User: What is the target, and where does the binder sit on it?

Model: The target is a bacterial DUF1883 domain-containing protein. The binder, an antibody Fv, is modelled across several of its strands and the adjoining loops. All structures and binding effects here come from computation, not measurement.

User: The target sequence is: MNHLNNEFDADAGDVAEVTLDRAANVLLMDSSNYDNYKQGRKYRYYGGYATKSPVRLAVPKHGHWHVVVDLGGGPGQVRASTRLLSGASV

The starting binder is: VH: QVQLVQSGAEVKKPGSSVKVSCKASGYTFDLFAYSWVRQAPGQGLEWMGRINAYDGDTNYAQKFQGRVTITADKSTSTAYMELSSLRSEDTAVYYCARDLYNGFIPIFFDYWGQGTTVTVSS VL: QSVLTQPPSASGTPGQRVTISCSGSSSNIGDNDVNWYQQLPGTAPKLLIYDDDDRRRGVPDRFSGSKSGTSASLAISGLQSEDEADYYCAAWDDSLSADVFGGGIKLTVL

Modelled complex:
Amino acid sequence: MNHLNNEFDADAGDVAEVTLDRAANVLLMDSSNYDNYKQGRKYRYYGGYATKSPVRLAVPKHGHWHVVVDLGGGPGQVRASTRLLSGASV
Amino acid sequence: QVQLVQSGAEVKKPGSSVKVSCKASGYTFDLFAYSWVRQAPGQGLEWMGRINAYDGDTNYAQKFQGRVTITADKSTSTAYMELSSLRSEDTAVYYCARDLYNGFIPIFFDYWGQGTTVTVSS
Amino acid sequence: QSVLTQPPSASGTPGQRVTISCSGSSSNIGDNDVNWYQQLPGTAPKLLIYDDDDRRRGVPDRFSGSKSGTSASLAISGLQSEDEADYYCAAWDDSLSADVFGGGIKLTVL
């Protein structure tokens, strides 16, 4: 499936902020579930179909994470950018 | 250190209202939602509602619809729950919790306030 | 009355494995992830397990969660006296558009 992937290391409570130019699926998954996603296997994720921008996805635990943006196999393109925000106040 | 610190205990008369505050620290407040959960003496946990601090969207359990108002103040990093038309069965400990509901699933409460005891007595 | 059903109590002895159950429906546990909360006497609940089986950072690995159909379980192996607490399952319910909790189960360590 055509998709955008942005990956990063994060801690619990960090937030991926995703900016979109159109409605799209915005999915946060760990590396094993991203491998499942790419292979068409059953996968687990956070997020869903976003109609607003920016989209904020909280990271539930320490690890390597992927933000995936896709159109569900539908036509067209989406532009997205992701930044990681610290959940801790500095 | 993520912390949620709630306002102190309240003693209220039936028919009045109570407003409980929940001040967040150690993180950026409006990245999360905030749920309110109560626990009557000797009873279990009961979800009352939530506010998404980013956009102000609220969702209330049907039991409390019309009596509860949940708000958030980004400038003070504080969530509030107001319950009106109090009666004796509203006597409970009221908890706020940081809620990873951002308009999507999953939903869990990763940090909780210490609780605020509200006693409603005539 | 709670939307999710838990037995009111369970017990075990130190070192044993105990399993705590939670029953729901297709509109909650069947469609949505289950979370588990521990409440020690006189304290706020704390998250133990989220997304059915993921352990919160700092929770001992003797706690584990699982789900089958519309039922979920929390297992505690190597039971310790400090595990004596109330345990709540929780999930989103699609039909109620609300978070729901089990009634809580009091675990006694004998």
């Amino acid at each position: 499936m055509n998709h955008l992937n942005n990956e990063f290391d994060a801690d619990a409570g960090d937030v991926a902020e995703v900016t979109l130019d159109r409605a799209a699926n915005v999915l946060l998954m760990d590396s094993s579930n991203y491998d499942n996603y790419k292979q068409g296997r059953k996968y687990r994720y956070y997020g869903g179909y976003a109609t607003k921008s920016p989209v904020r996805l909280a990271v539930p635990k320490h690890g390597h994470w992927h933000v995936v943006v896709d159109l569900g196999g539908g036509p067209g393109q989406v532009r997205a950018s992701t930044r990681l925000l610290s959940g801790a106040s500095v | 250190q993520v912390q949620l610190v709630q306002s102190g205990a309240e003693v209220k008369k039936p028919g009045s209202s109570v407003k409980v505050s929940c001040k967040a620290s150690g993180y950026t407040f409006d990245l999360f939602a905030y749920s309110w959960v109560r626990q009557a003496p000797g009873q279990g946990l009961e979800w009352m509602g939530r506010i998404n601090a980013y956009d102000g969207d609220t969702n209330y359990a049907q039991k409390f619809q019309g009596r509860v108002t949940i708000t958030a103040d980004k400038s003070t990093s504080t969530a509030y729950m107001e319950l009106s038309s109090l009666r004796s069965e509203d006597t409970a400990v009221y908890y706020c919790a940081r809620d990873l509901y951002n308009g999507f699933i999953p939903i869990f409460f990763d940090y909780w306030g210490q609780g605020t005891t509200v006693t409603v007595s005539s | 009355q709670s939307v999710l059903t838990q037995p009111p109590s369970a017990s075990g002895t130190p070192g044993q494995r105990v399993t705590i159950s939670c029953s729901g429906s297709s509109s909650n546990i069947g469609d949505n992830d289950v979370n588990w909360y521990q409440q020690l006497p006189g304290t706020a609940p704390k998250l133990l397990i989220y997304d059915d089986d993921d352990r919160r950072r700092g929770v001992p690995d003797r706690f584990s969660g699982s789900k089958s159909g519309t039922s979920a379980s929390l297992a505690i192996s190597g039971l310790q006296s400090e595990d004596e607490a109330d345990y709540y399952c929780a999930a989103w319910d699609d039909s109620l558009s609300a978070d729901v909790f089990g009634g809580g189960i009091k675990l006694t360590v004998l």

How are the residues named?

Model: Binder residues carry VH or VL, and the rest belong to the target. Numbering is sequential along each chain and follows no antibody scheme. Each step mutates the running best, initially the starting binder.

User: Is VH G26Y with VH F104P expected to increase affinity?

Model: No, a decrease is expected. VH Gly26 makes a backbone hydrogen bond with target Ser89, while VH Phe104, in CDR-H3, lies against Gly47, Gly48, Ala50, Val55 and Leu57. The variant cannot be placed reliably, and either mutation could be responsible.

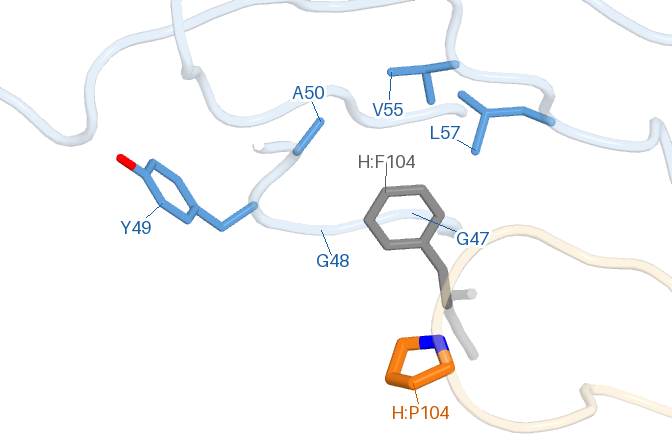
VH F104P overlaid on the earlier pose, with the old side chain gray, the new one orange, and target residues including Gly47, Ala50 and Leu57 blue. The close-ups each come from a single predicted structure, whose polar contacts are dashed; only those that persist from model to model count as bonds in the text.

User: Would a variant with VH G26L and VH L31V lose grip?

Model: Yes, its predicted grip loosens. VH Leu31, in CDR-H1, rests on target Val15, Arg56 and Leu85. Valine may fall short of them, or VH position 26 may need glycine's flexibility, but no dependable pose settles it.

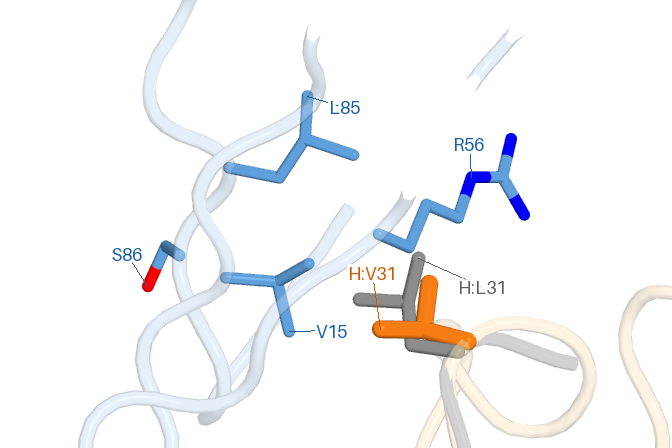
VH L31V beside target Val15, Arg56 and Leu85.

User: Does VH L31F retain less affinity than the running best?

Model: Yes, it is predicted to retain less. Its placement is uncertain, but the ring may be too bulky for leucine's spot against target Val15 and Leu85.

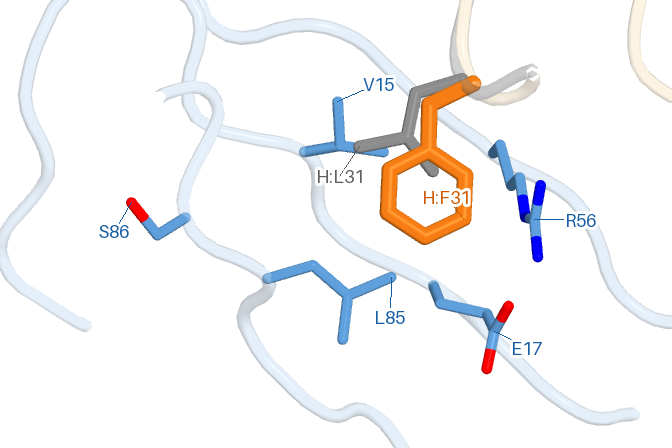
VH L31F overlaid on the earlier pose, near target Val15, Arg56 and Leu85.

User: How should VL R57N rank against the running best?

Model: About level in predicted binding, so it is not kept. Neither side chain at this CDR-L2 position steadily contacts the target. VL Asp51 gains a salt bridge to target Arg44, without evident benefit.

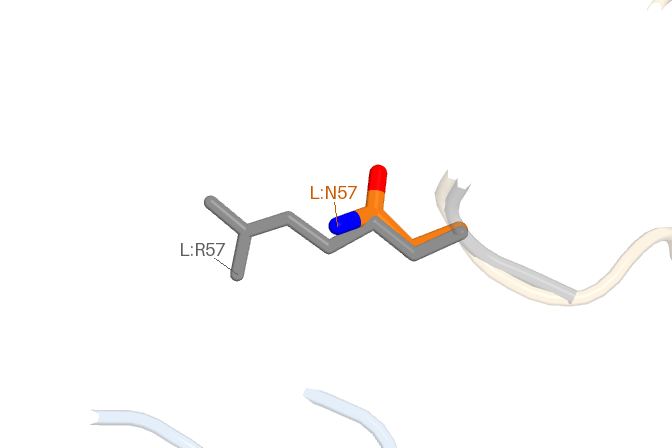
VL R57N, with the old binder overlaid on the new pose and no target residue close enough to draw.

User: Is the VH N102W version a better binder?

Model: No, it is modelled as a poorer one. VH Asn102, in CDR-H3, leans on target Arg56 and hydrogen-bonds to its backbone. Tryptophan probably loses that bond and crowds the strand, though its position is unresolved.

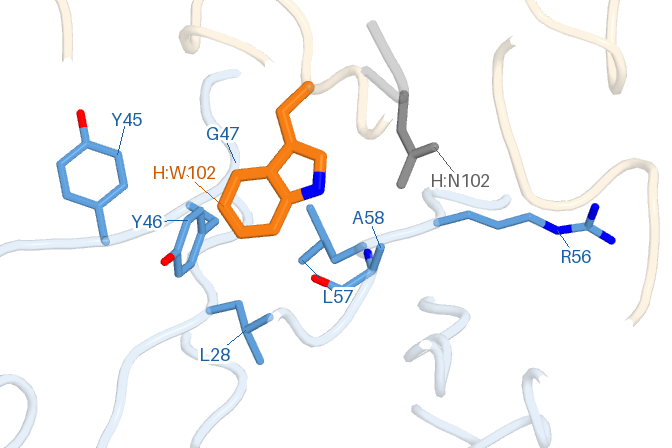
VH N102W overlaid on the earlier pose, near target Tyr46, Arg56 and Leu57.

User: True or false: VH F32Y with VH F104L weakens binding.

Model: False; predicted binding barely shifts, and neither mutation is kept. VH Leu104 reaches only target Gly47 and Ala50. VH Tyr32 preserves the packing on Gly13 and Val15 and adds a hydrogen bond to the Gly13 backbone, so a gain may offset a loss.

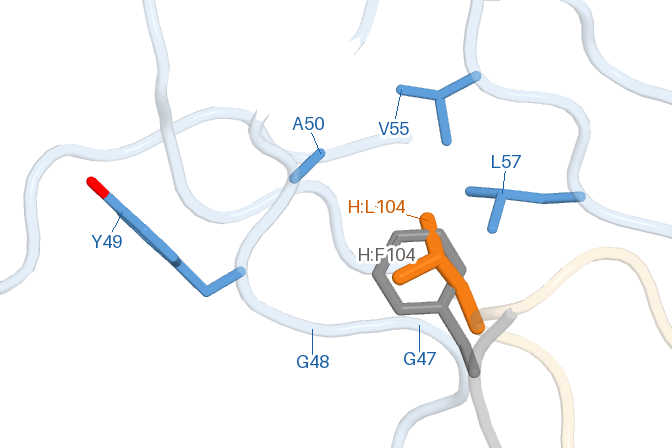
VH F104L beside target Gly47, Ala50, Val55 and Leu57.

User: Is VH N102T with VH P106S expected to increase affinity?

Model: No, little change is expected, so the running best stands. VH Thr102 loses the hydrogen bond to target Arg56 and only grazes that area. VH position 106 has no stable contact before or after. Elsewhere, VH Leu100 gains contact with Pro60, while VH Phe32 leaves Val15.

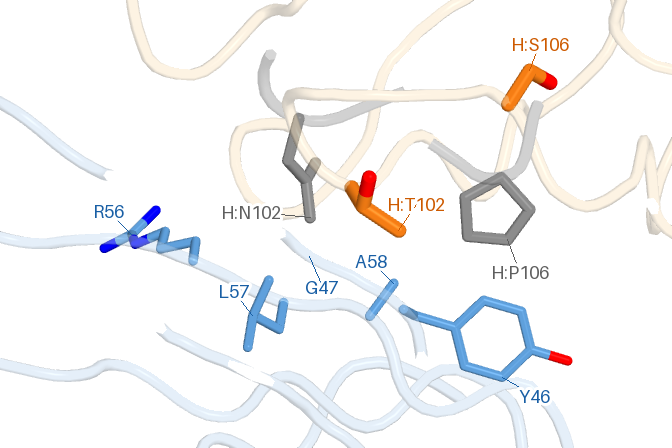
VH N102T and VH P106S with target Tyr46, Arg56 and Leu57.

User: Would combining VH L31F and VH N102T loosen the grip?

Model: Yes, the computed grip loosens. No trustworthy pose shows what becomes of the contacts with target Val15, Arg56 and Leu85. The result matches VH L31F alone, though the threonine may contribute.

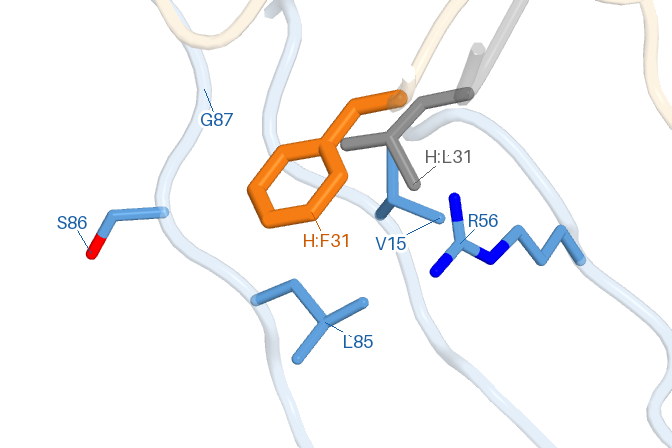
VH L31F beside target Val15, Arg56 and Leu85.

User: Does VH F104L alone retain less affinity?

Model: Yes, it retains less in the prediction, and its pose is uncertain. Leucine probably covers the flat patch at target Gly47 and Gly48 less well than a ring does. This suggests that VH F32Y compensates in the earlier pair.

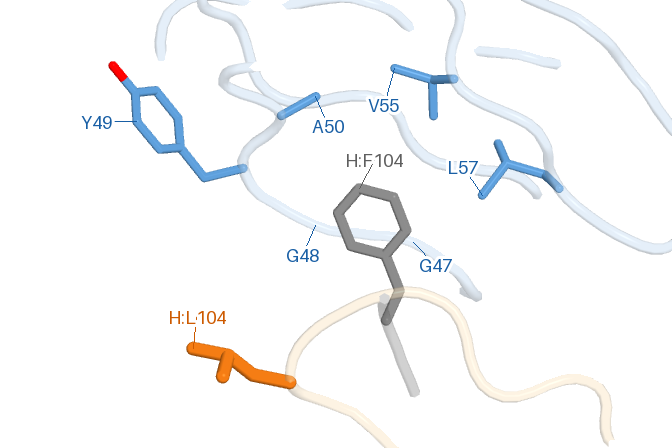
VH F104L overlaid on the earlier pose, against target Gly47, Gly48 and Leu57.

User: Where should VH F32S with VL Y50D rank?

Model: Above the running best in predicted binding, so both mutations carry forward. VH Ser32 gives up target Gly13 and Val15, but VH Tyr27 now engages Gly13, and VH Thr28 makes a backbone hydrogen bond with Gly87. VH Asp30 loses its bond to Arg56. In the framework, VL Tyr50 rests on Pro60 and Lys61, whereas aspartate merely brushes Tyr46. The smaller residues may let the binder resettle, though this step cannot divide the credit.

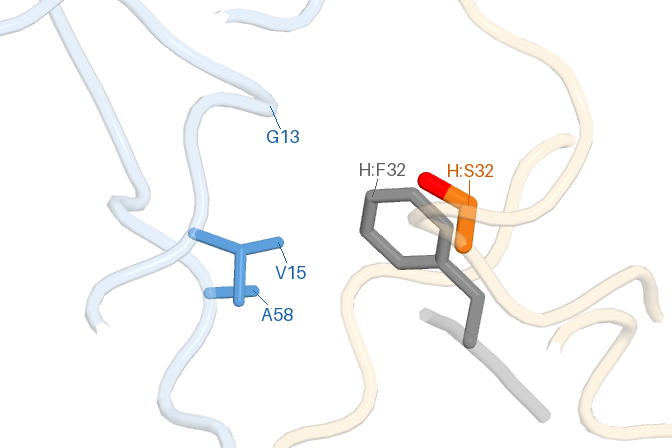
VH F32S near target Gly13, Val15 and Ala58.

User: Does VH G26Y with VH T28H make a better binder?

Model: No, a far poorer one is predicted, with no reliable pose. VH Gly26 skims target Gly87 and Ser89, and VH Thr28 hydrogen-bonds to the Gly87 backbone. Larger side chains may prevent this close approach.

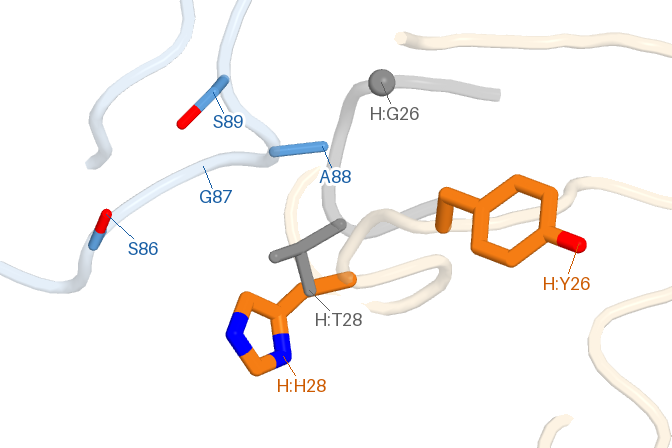
VH G26Y and VH T28H beside target Ser86, Gly87, Ala88 and Ser89.

User: True or false: VL D33K weakens binding.

Model: False; predicted binding becomes far stronger, making this the running best. VL Asp33, in CDR-L1, has no lasting contact, whereas lysine hydrogen-bonds to the backbone of target Tyr45 and lies along Tyr46. Its length and amine suit that job, and its charge may also ease repulsion among nearby VL aspartates. Meanwhile, VH Leu100 trades Pro60 for Gly13.

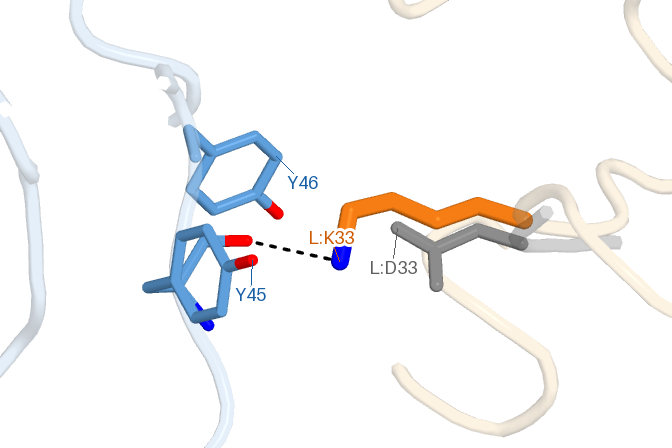
VL D33K beside target Tyr45 and Tyr46.

User: Is VH D30W with VH R98E expected to raise affinity?

Model: No, a large decrease is expected. VH Asp30 only grazes target Arg56, as VH Arg98 does Ala12 and Gly13. The variant has no convincing placement, and such light contacts do not explain the drop.

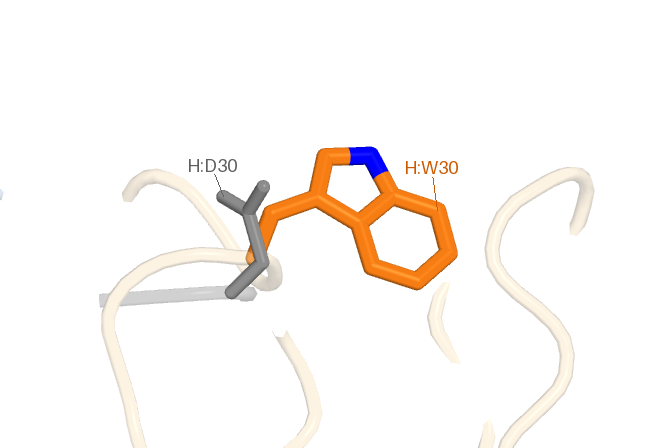
VH D30W overlaid on the earlier pose, with no target residue close enough to draw.

User: Would the VH I107N variant lose grip?

Model: Yes, its modelled grip loosens. Both side chains touch target Tyr46, but a polar amide probably suits the ring less well. VH Gly103 also loses its backbone hydrogen bond with Arg56, although VH Asn102 gains contact with Leu57.

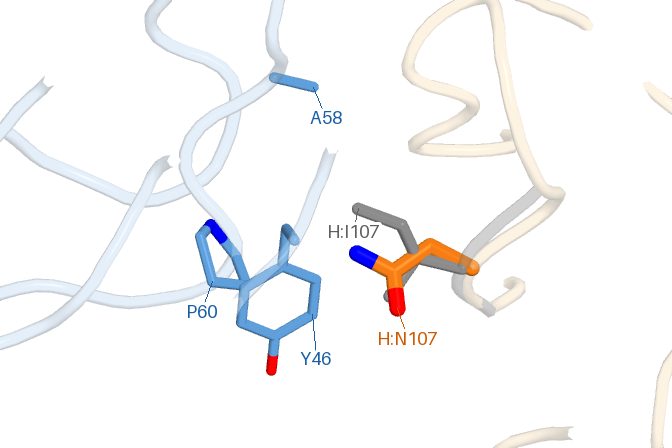
VH I107N near target Tyr46, Ala58 and Pro60.

User: Does VH N102T alone retain less affinity than the running best?

Model: Yes, far less is predicted, and the pose becomes uncertain. VH Asn102 now only lightly contacts target Tyr46, Gly47 and Arg56 through Ala58, which leaves the loss unexplained. Threonine is tolerated alongside VH P106S in the starting binder, so context seems to matter.

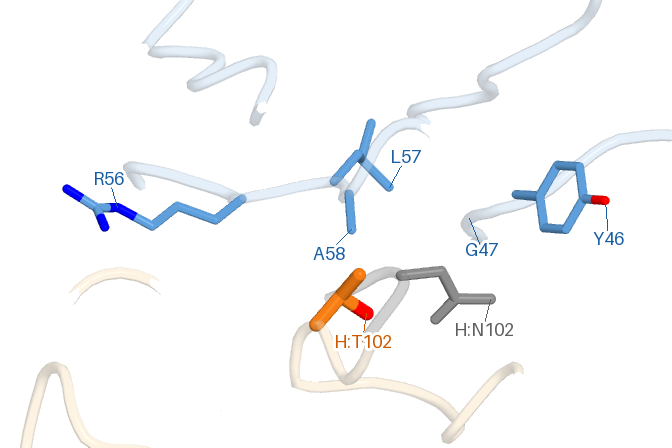
VH N102T overlaid on the earlier pose, near target Tyr46, Arg56 and Ala58.

User: How should VH F104V rank?

Model: Far below the running best in predicted binding. The phenylalanine spans target Gly47 through Ala50, plus Val55 and Leu57, while valine reaches only Gly48. VH Leu100 also loses Gly13. Being hydrophobic is apparently not enough without the ring's breadth.

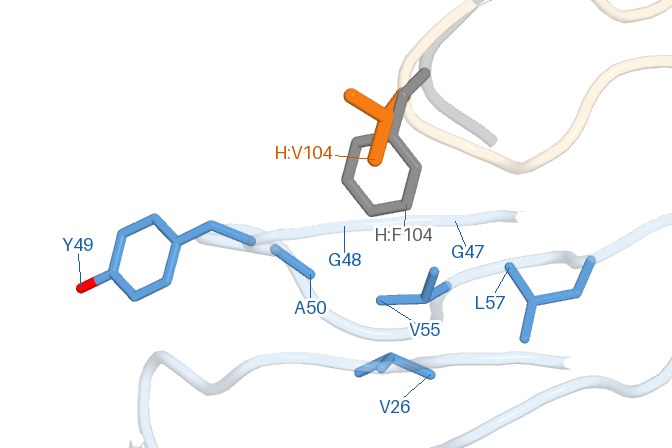
VH F104V beside target Gly48, Ala50, Val55 and Leu57.

User: Is the VL D53Y version a better binder?

Model: No, the two are predicted to be on par, so aspartate stays. Its salt bridge with target Arg44 gives way to a hydrogen bond and packing against the same arginine, seemingly an even trade.

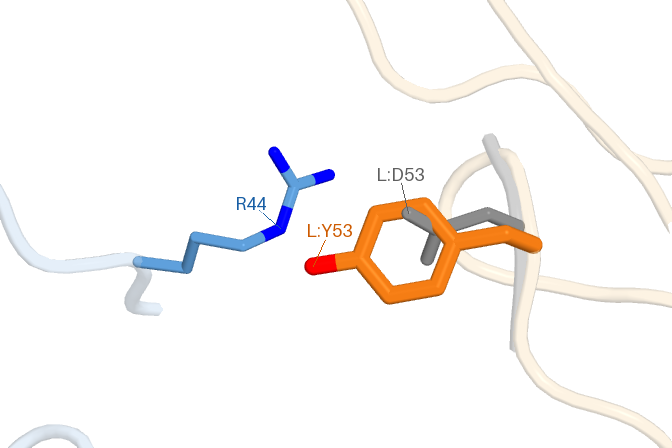
VL D53Y beside target Arg44.

User: True or false: VL D50Y weakens binding.

Model: True, predicted binding becomes far weaker. The aspartate skims target Tyr46, and the restored tyrosine adds only faint contact with Pro60 and Lys61. VL Asp54 loses its salt bridge with Lys61, and VL Arg56 its hydrogen bond to the Pro60 backbone, though VL Asp51 gains one to Tyr46. In this design, aspartate probably helps by leaving room for its neighbors.

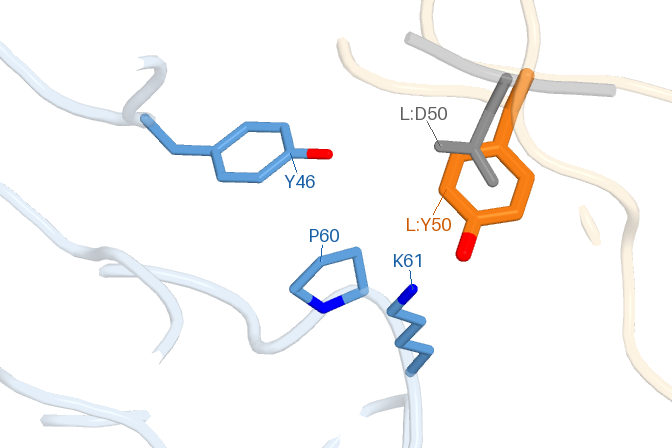
VL D50Y near target Tyr46, Pro60 and Lys61.

User: Which design is best overall?

Model: The one carrying VH F32S, VL Y50D and VL D33K. It is predicted to bind far better than the start, with a confidently modelled interface.

Its sequence is: VH: QVQLVQSGAEVKKPGSSVKVSCKASGYTFDLSAYSWVRQAPGQGLEWMGRINAYDGDTNYAQKFQGRVTITADKSTSTAYMELSSLRSEDTAVYYCARDLYNGFIPIFFDYWGQGTTVTVSS VL: QSVLTQPPSASGTPGQRVTISCSGSSSNIGDNKVNWYQQLPGTAPKLLIDDDDDRRRGVPDRFSGSKSGTSASLAISGLQSEDEADYYCAAWDDSLSADVFGGGIKLTVL

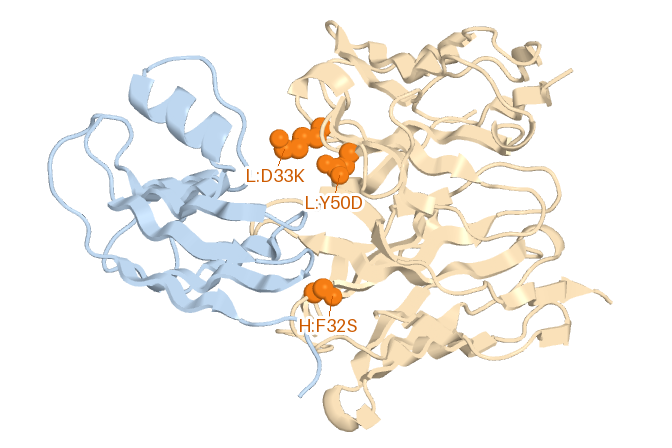
The final complex, with the target pale blue, the binder pale orange, and the side chains from VH F32S, VL Y50D and VL D33K as orange spheres.

User: What does this target want from a binder?

Model: The predictions favor a broad aromatic ring, VH Phe104, over the patch around target Gly47 and Gly48. Hydrophobic VH Leu100, VH Ile107 and VH Phe108 cover Ala58, Tyr46 and Pro60, while the backbones of VH Tyr101 and VH Gly103 pair with Ala58 and Arg56. In CDR-H1, medium-sized VH Leu31 fits Val15 and Leu85, and VH Tyr27 and VH Thr28 hydrogen-bond to the target backbone.

On VL, they favor lysine at 33 to reach target Tyr45 and Tyr46, compact aspartate at 50, and acids at 51 and 54 facing Arg44 and Lys61. VL position 53 accepts aspartate or tyrosine.

They disfavor shrinking VH Phe104, replacing VH Asn102 alone with tryptophan or threonine, and putting phenylalanine at VH 31, asparagine at VH 107 or tyrosine back at VL 50. Bulk at VH 26, 28 or 30 and charge reversal at VH 98 also look risky, though that evidence comes only from paired mutations.